# A nanobody against a stress-response A/B barrel protein

The target, a stress-response A/B barrel domain-containing protein from Bacillota: MVKHVVCMKFKDRGEAPKIAQMLRSLVGKVPTLLSMEVGLDYMQSQRSYDLVLIATYASREALDAYSVHPEHKKVQEYIHGVREAVVAVDYEY

The starting binder, a nanobody (VHH) of 121 residues: QVQLQESGGGLVQPGGSLRLSCAASGRTSSIYVMSWFRQAPGKEREFVAVASWRSDSTFYADSVQGRFTVSRDDAKNTVYLQMNSLKPEDTAVYYCAITALVTEDRFELYWGQGTQVTVSA

A model of the two together, with the target as the first chain:
Amino acid sequence: MVKHVVCMKFKDRGEAPKIAQMLRSLVGKVPTLLSMEVGLDYMQSQRSYDLVLIATYASREALDAYSVHPEHKKVQEYIHGVREAVVAVDYEY
Amino acid sequence: QVQLQESGGGLVQPGGSLRLSCAASGRTSSIYVMSWFRQAPGKEREFVAVASWRSDSTFYADSVQGRFTVSRDDAKNTVYLQMNSLKPEDTAVYYCAITALVTEDRFELYWGQGTQVTVSA
């Protein structure tokens, strides 16, 4: 199993609810996305990001299939235009 | 609150076929994805196949591509795994799993209890 954890900071944090909805919409459209939690940050401190994605995939190959999937690419293109920063950790478990 | 029941496992000779079923009951409207995993003795659980409930999309592990086919019956909330050209290496406990909506922001993976498939001469 692979855990994919991504934190995003947007140029305008008001984008975060829309991005969360776009990410939620991928469940079922991209079959290799086996679990997902999206959280919006409430702390808003100097070190805070705006949104976290926590997702699970069956394998490294399954995460790769998700990454290139047309539906994910549409969401990724929108995010690219509005993001200020992104950090990620991917691990097997 | 979804219950999963796998069935259709058994003993088969190499080259043979089996059809596994996974029936979901309870809060089945929350189901988005159904998948198959397997675990051979002494090995980690590995992915086999997945079918989406939201689209016609499927995805297979390389080791089963072309031999195994997932299908579903939406009216029965059941997914099938048709296994053809079975090999001794396919011997394992096969698990059904579902991806279900828990809250607006969370989808979780739930596991069945498994069904044994044995491929031997």

The site runs from the target's helical Arg24 through a loop spanning Val27 to Leu33 and into a strand from Leu34 to Val38. Target Met1, Ala58, Ala62, Ala65 and His69 lie alongside. The nanobody's CDR3 follows the strand, CDR1 and CDR2 meet the loop, and framework Phe37 and Phe47 rest near target Ala58. Numbering is sequential along each chain and follows no antibody scheme.

All structures and binding outcomes here are computed, not measured. Each candidate makes replacements in the baseline, the best nanobody design up to that point.

1. The bottom line on S57E is improved predicted binding. In CDR2, Ser57 lies against target Pro31. Glutamate keeps that contact and also reaches target His69, packing against it and forming a hydrogen bond. A longer side chain ending in a hydrogen-bond acceptor probably suits the distance to this histidine. S57E enters the baseline.

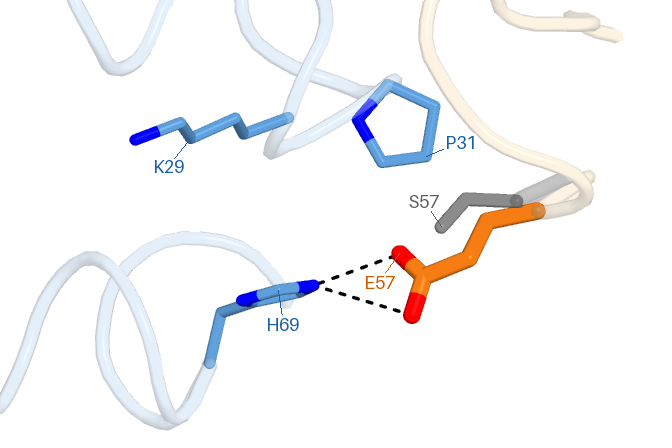
S57E beside target Lys29, Pro31 and His69, with the old side chain in gray, the new one in orange and target residues in blue. The close-ups each come from a single predicted structure, whose polar contacts are dashed; a bond that most other predictions lack is treated as absent in the text.

2. Together, W53L and E104R boost predicted affinity. Position 53 in CDR2 has no lasting contact with either side chain. In CDR3, Arg104 keeps the hydrogen bond from its backbone to target Arg24 and adds packing there, despite the like charges. Binder Ser52 also meets target Pro31, and binder Ser55 bonds to the backbone of target Gly28. These gains may outweigh the repulsion, but neither replacement can be credited alone. Both are carried forward.

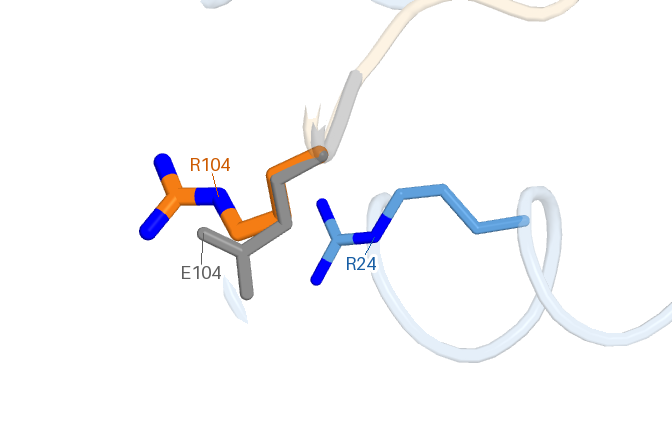
E104R next to target Arg24.

3. With F59V and R104W, modelled target engagement falls far below the baseline. Phe59 in CDR2 spans target Thr32, Ala62 and Ala65, whereas valine reaches only the threonine. Trp104 retains the backbone bond and packing with target Arg24, but binder Asp105 loses its salt bridge to that arginine, and binder Glu57 no longer rests against target His69. Uncovering the alanines and breaking the charge pair are both plausible costs. The baseline stands.

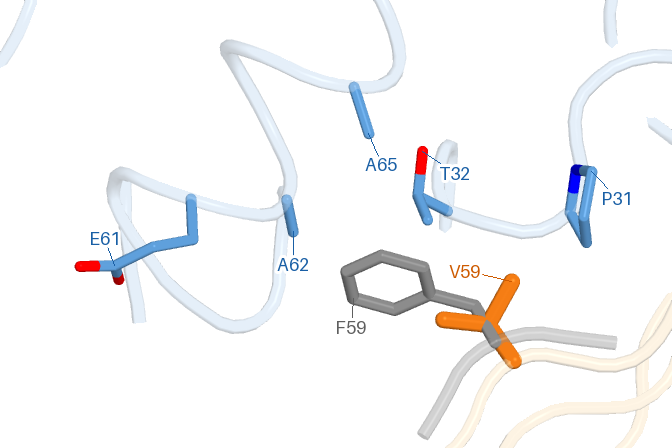
F59V with target Pro31, Thr32, Glu61, Ala62 and Ala65.

4. For the candidate carrying S52R and D105V, computed binding is far weaker than the baseline's. Ser52 in CDR2 had bonded to the backbone of target Gly28, while Asp105 in CDR3 had paired with target Arg24 by charge and Val38 through the backbone. The candidate cannot be placed reliably on the target, so its contacts are unknown. Crowding at the loop and loss of the negative charge are only possible explanations. Neither replacement is kept.

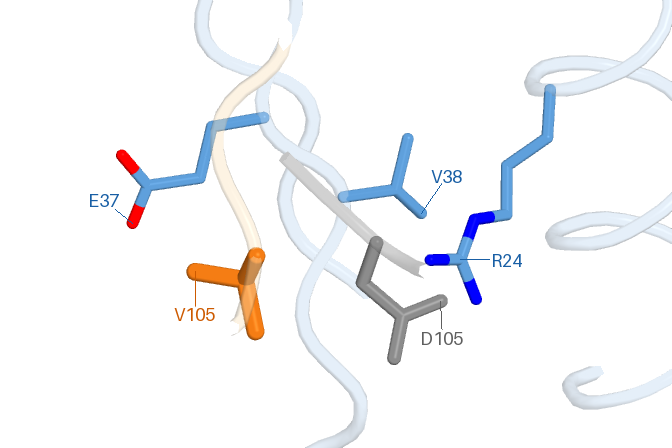
D105V with target Arg24, Glu37 and Val38.

5. Candidate V33N is predicted to preserve affinity. Val33 in CDR1 only grazes the target, while asparagine lies against target Pro31 and hydrogen-bonds to the backbone of Pro31 and Leu33. The new bonds may merely repay the cost of stripping water from the amide. The baseline keeps valine.

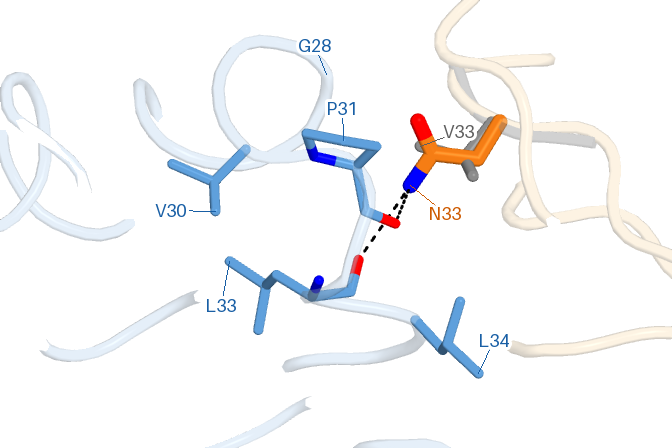
V33N among target Gly28, Val30, Pro31, Leu33 and Leu34.

6. The verdict on R104E with F107Y is poorer predicted binding. Back at binder position 104, glutamate hardly reaches target Arg24, giving up the packing and backbone bond. Tyr107 in CDR3 keeps phenylalanine's contact with target Val27 and its backbone pairing with target Met36, but stops packing against the methionine. Either loss could matter, and new packing between binder Asp105 and target Arg24 apparently does not compensate. The pair is dropped.

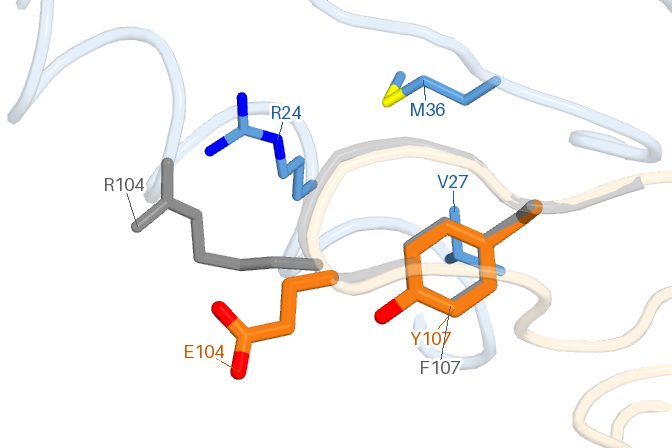
F107Y and R104E beside target Arg24, Val27 and Met36.

7. The S55T and L101Q replacements raise predicted affinity. In CDR2, Thr55 gives up serine's bond to the backbone of target Gly28 and only brushes the loop. Position 101 in CDR3 has no persistent contact before or after. Binder Ser52 and Phe107 lose packing on target Pro31 and Met36 respectively, and binder Arg104 loses its backbone bond to target Arg24. The contacts do not explain the gain. Both replacements join the baseline.

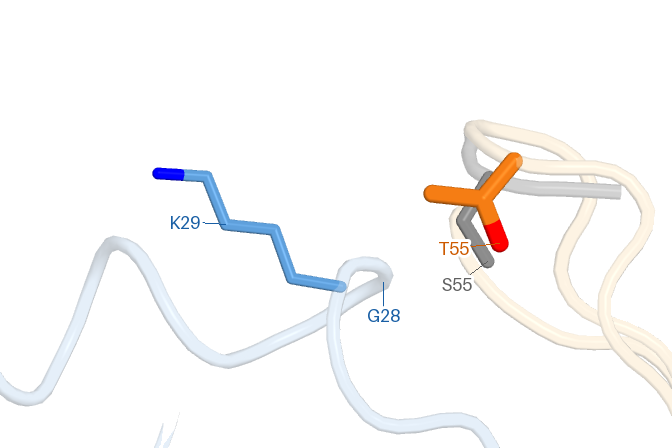
S55T near target Gly28 and Lys29.

8. The effect of F59G with F107I is a large reduction in modelled engagement. Glycine removes binder position 59 from the target's Thr32, Ala62 and Ala65 patch. Binder Ile107 still meets target Val27 and pairs with the Met36 backbone, but lacks the contact with target Arg24 that Phe107 now makes. Binder Arg104 also comes away from that arginine. Losing either aromatic ring could be costly, and their shares cannot be separated here. The baseline is unchanged.

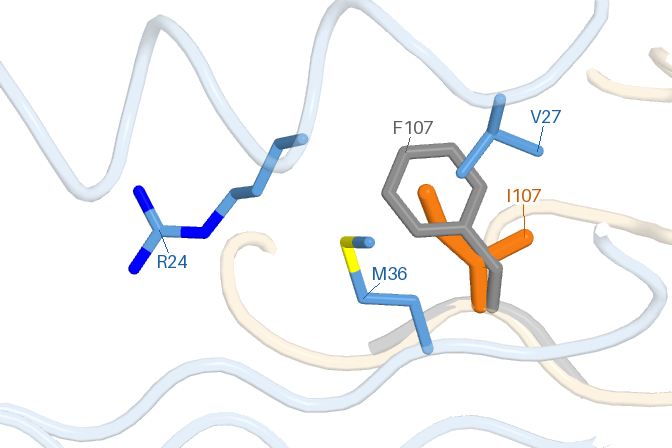
F107I with target Arg24, Val27 and Met36.

9. With D105S and R106G in CDR3, binding is expected to be much weaker than the baseline's. Ser105 keeps the backbone pairing with target Val38 but trades the salt bridge to target Arg24 for a hydrogen bond to Glu37. Gly106 gives up arginine's packing on target Glu37, and binder Arg104 withdraws from target Arg24. A neutral bond may be a poor substitute for the charge pair, and glycine may loosen the loop. Neither is retained.

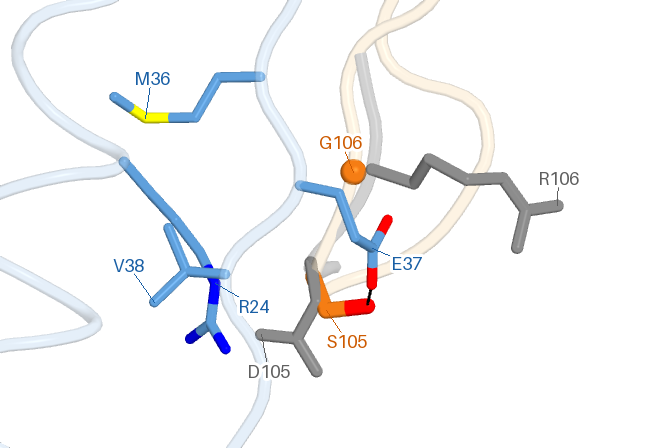
D105S and R106G along target Arg24, Met36, Glu37 and Val38.

10. Candidate E57N is classed as lowering predicted affinity. Binder Asn57 still lies on target Pro31, but bonds to the backbone of target Lys29 and leaves His69. Like the original serine, it is shorter than glutamate and uncharged, which supports the inference that reaching the histidine is what helps. Glu57 stays.

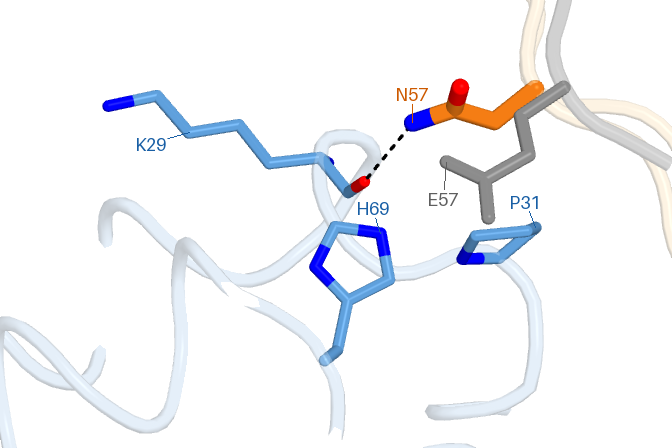
E57N beside target Lys29, Pro31 and His69.

11. The net result of A51L and L109Y is poorer computed binding. In CDR2, Leu51 loses alanine's faint contact with target Pro31. In CDR3, Tyr109 settles against target Met1 and Leu34, which leucine only skimmed. Binder Arg54 gains bonds to the backbone of target Ser25 and Val27 but approaches the positive charge of Lys29. These contacts offer no clear cause for the decline, and the pair is set aside.

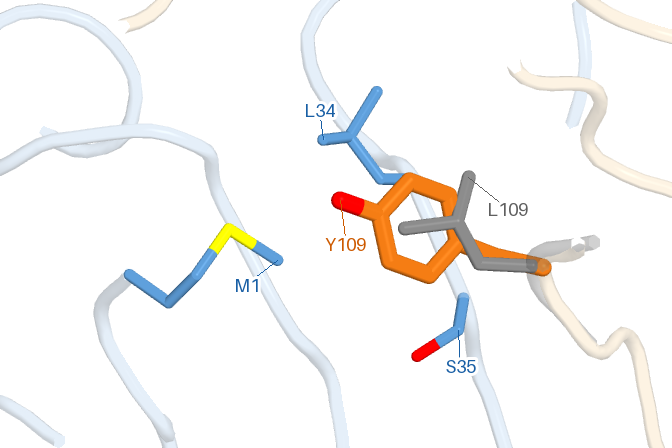
L109Y with target Met1, Leu34 and Ser35.

12. Combining T55Q and T99V severely compromises predicted affinity. Binder Gln55 gains packing on target Lys29. Val99 in CDR3 still touches target Leu34 but lacks the hydroxyl with which threonine bonds to its backbone, and framework Phe37 loses target Met1. Valine and threonine are similar in shape, so an unsatisfied backbone group is a plausible cost, though the replacement is not tested alone. The baseline keeps both threonines.

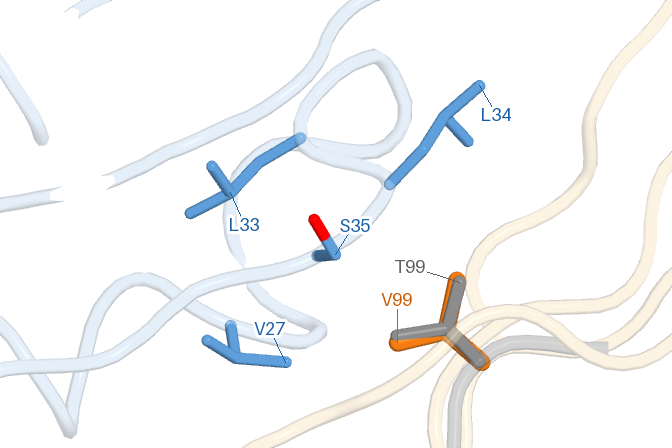
T99V near target Val27, Leu33, Leu34 and Ser35.

13. Under V50Y, modelled engagement drops far below the baseline. Tyr50 in CDR2 keeps valine's contact with target Pro31 and adds a bond to the Gly28 backbone. Around it, however, binder Tyr32, Phe37 and Glu57 lose their packing on target Gly28, Met1 and Pro31 respectively. The large ring probably displaces neighbours where valine fits compactly. Val50 remains.

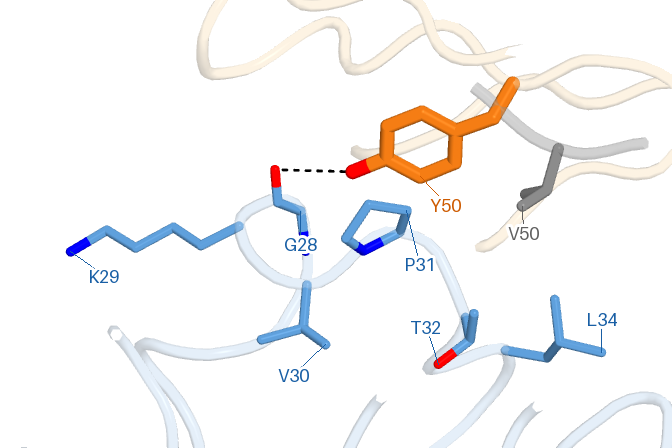
V50Y with target Gly28 through Thr32 and Leu34.

14. The candidate with E57Y and T99E is predicted to bind far more weakly than the baseline. It replaces the binder side chains that hydrogen-bond to target His69 and to the backbone of target Leu34. No trustworthy arrangement of the complex emerges, so new contacts cannot be described. Burying a carboxylate beside the strand could be unfavorable, but that is conjecture. Both replacements are discarded.

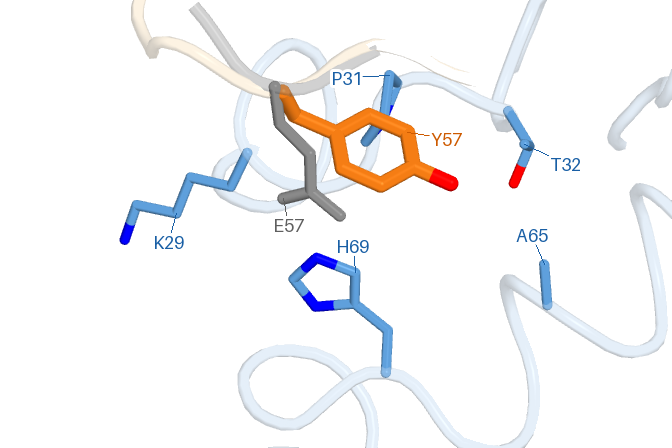
E57Y laid onto the earlier design's pose, with target Lys29, Pro31, Thr32, Ala65 and His69.

15. The F107Y and E108N candidate comes out as affinity-preserving in the prediction. Binder Tyr107 holds the contact with target Val27 and the backbone pairing with Met36, though it no longer rests on target Arg24. Binder position 108 only skirts target Leu34 and Ser35 as either residue, which suggests its charge contributes little. The baseline carries on without them.

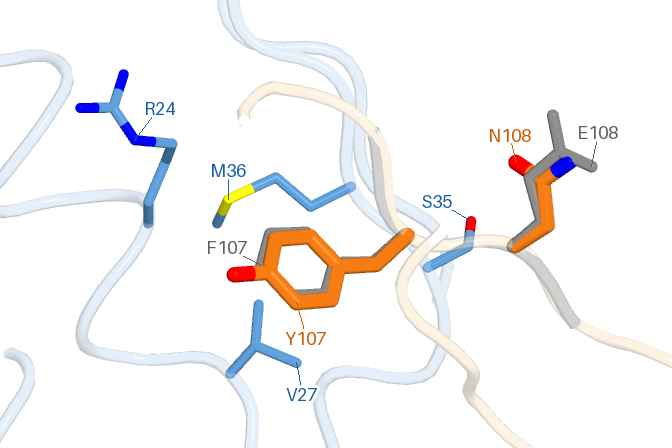
F107Y and E108N beside target Arg24, Val27, Ser35 and Met36.

16. The bottom line on F107Y alone is essentially unaffected predicted binding. Tyrosine reproduces phenylalanine's contacts with target Arg24, Val27 and the Met36 backbone, and adds packing on the methionine. The site seems to accept the hydroxyl without rewarding it. This points to R104E as the likelier cost in candidate 6, although the baseline there was different. Binder Phe107 is retained.

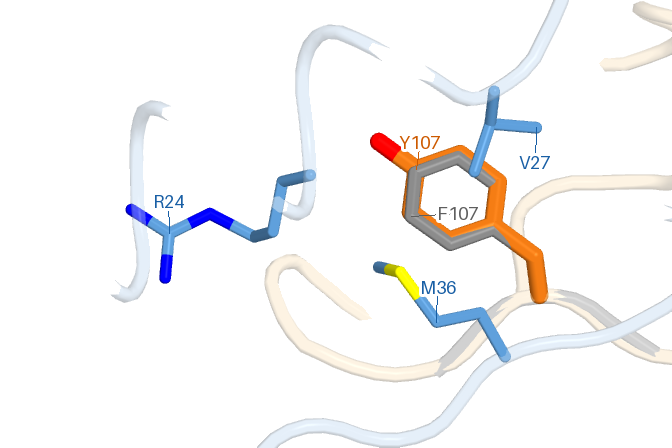
F107Y with target Arg24, Val27 and Met36.

17. The F107L replacement sharply reduces predicted affinity. Leucine lies against target Val27 and Met36 and keeps the backbone pairing, but loses target Arg24. That loss alone is an unlikely explanation, since candidate 15 tolerates it. A better fit to the phenylalanine, tyrosine, isoleucine and leucine results is that this position prefers a broad, flat ring to a branched aliphatic group. The baseline holds.

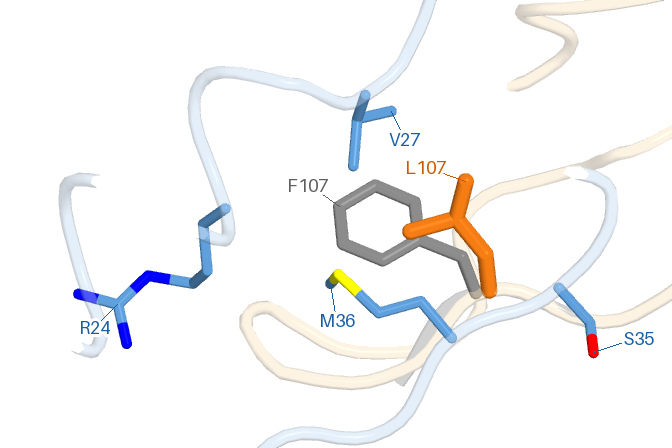
F107L among target Arg24, Val27, Ser35 and Met36.

18. The effect of D105H with L109I is reduced engagement in the model. Binder His105 hydrogen-bonds to target Arg24 and rests against it, but lacks both aspartate's salt bridge and its backbone pairing with target Val38. Binder Arg104 also leaves that arginine. Binder Ile109 packs against target Leu34, Ser35 and Thr56, a fuller contact than leucine made, which may be too little to offset those losses. Neither is adopted.

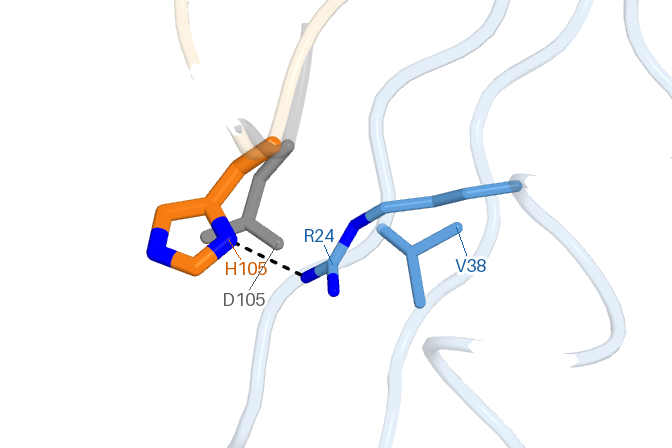
D105H next to target Arg24 and Val38.

19. For Y32F together with V50R, expected binding is far weaker than the baseline's. Tyr32 in CDR1 had covered target Val27 and Gly28, and Val50 in CDR2 had sat against target Pro31. The prediction gives no dependable position for this candidate. A long, charged residue at binder position 50 would fit the crowding inferred from V50Y, but Y32F cannot be excluded as a cause. The pair is not kept.

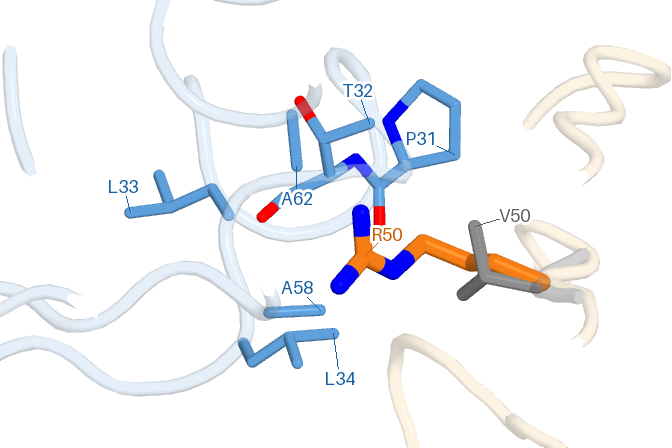
V50R laid onto the earlier design's pose, with target Pro31 through Leu34, Ala58 and Ala62.

The best design overall is candidate 7, which carries W53L, S55T, S57E, L101Q and E104R. Its predicted binding is far better than the starting nanobody's, and its interface is modelled with confidence.

Its sequence: QVQLQESGGGLVQPGGSLRLSCAASGRTSSIYVMSWFRQAPGKEREFVAVASLRTDETFYADSVQGRFTVSRDDAKNTVYLQMNSLKPEDTAVYYCAITAQVTRDRFELYWGQGTQVTVSA

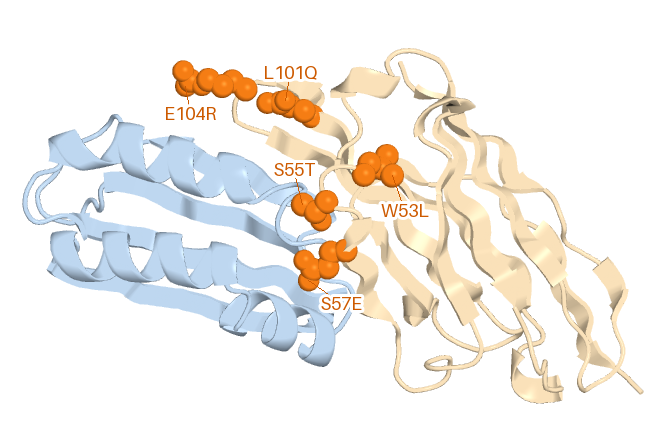
The whole final complex, with the target in pale blue, the binder in pale orange and the side chains that differ from the start as orange spheres.

Along the target's strand, the predictions favor a CDR3 whose backbone pairs with target Met36 and Val38 through binder positions 107 and 105. Position 107 does best with an aromatic ring, either phenylalanine or tyrosine. Candidates with paired replacements suggest, less firmly, aspartate at 105 for the salt bridge to target Arg24, arginine at 104 to pack beside it, and threonine at 99 to bond to the backbone of target Leu34.

Around the target's loop and neighbouring helix, they favor a compact valine at binder position 50 against target Pro31 and glutamate at 57 to reach target His69. Phenylalanine at binder position 59 appears to suit target Thr32, Ala62 and Ala65, although it is never replaced alone. Framework Phe37 and Phe47 cover the patch around target Ala58 and remain untested.

The predictions argue against bulk at binder position 50, a shorter neutral residue at 57 and aliphatic residues at 107, and probably against shrinking 59 or removing the hydroxyl at 99 or the charge at 105. Extra hydrogen bonds alone are a poor guide on this target, since those made by V33N and V50Y bring no gain in predicted binding.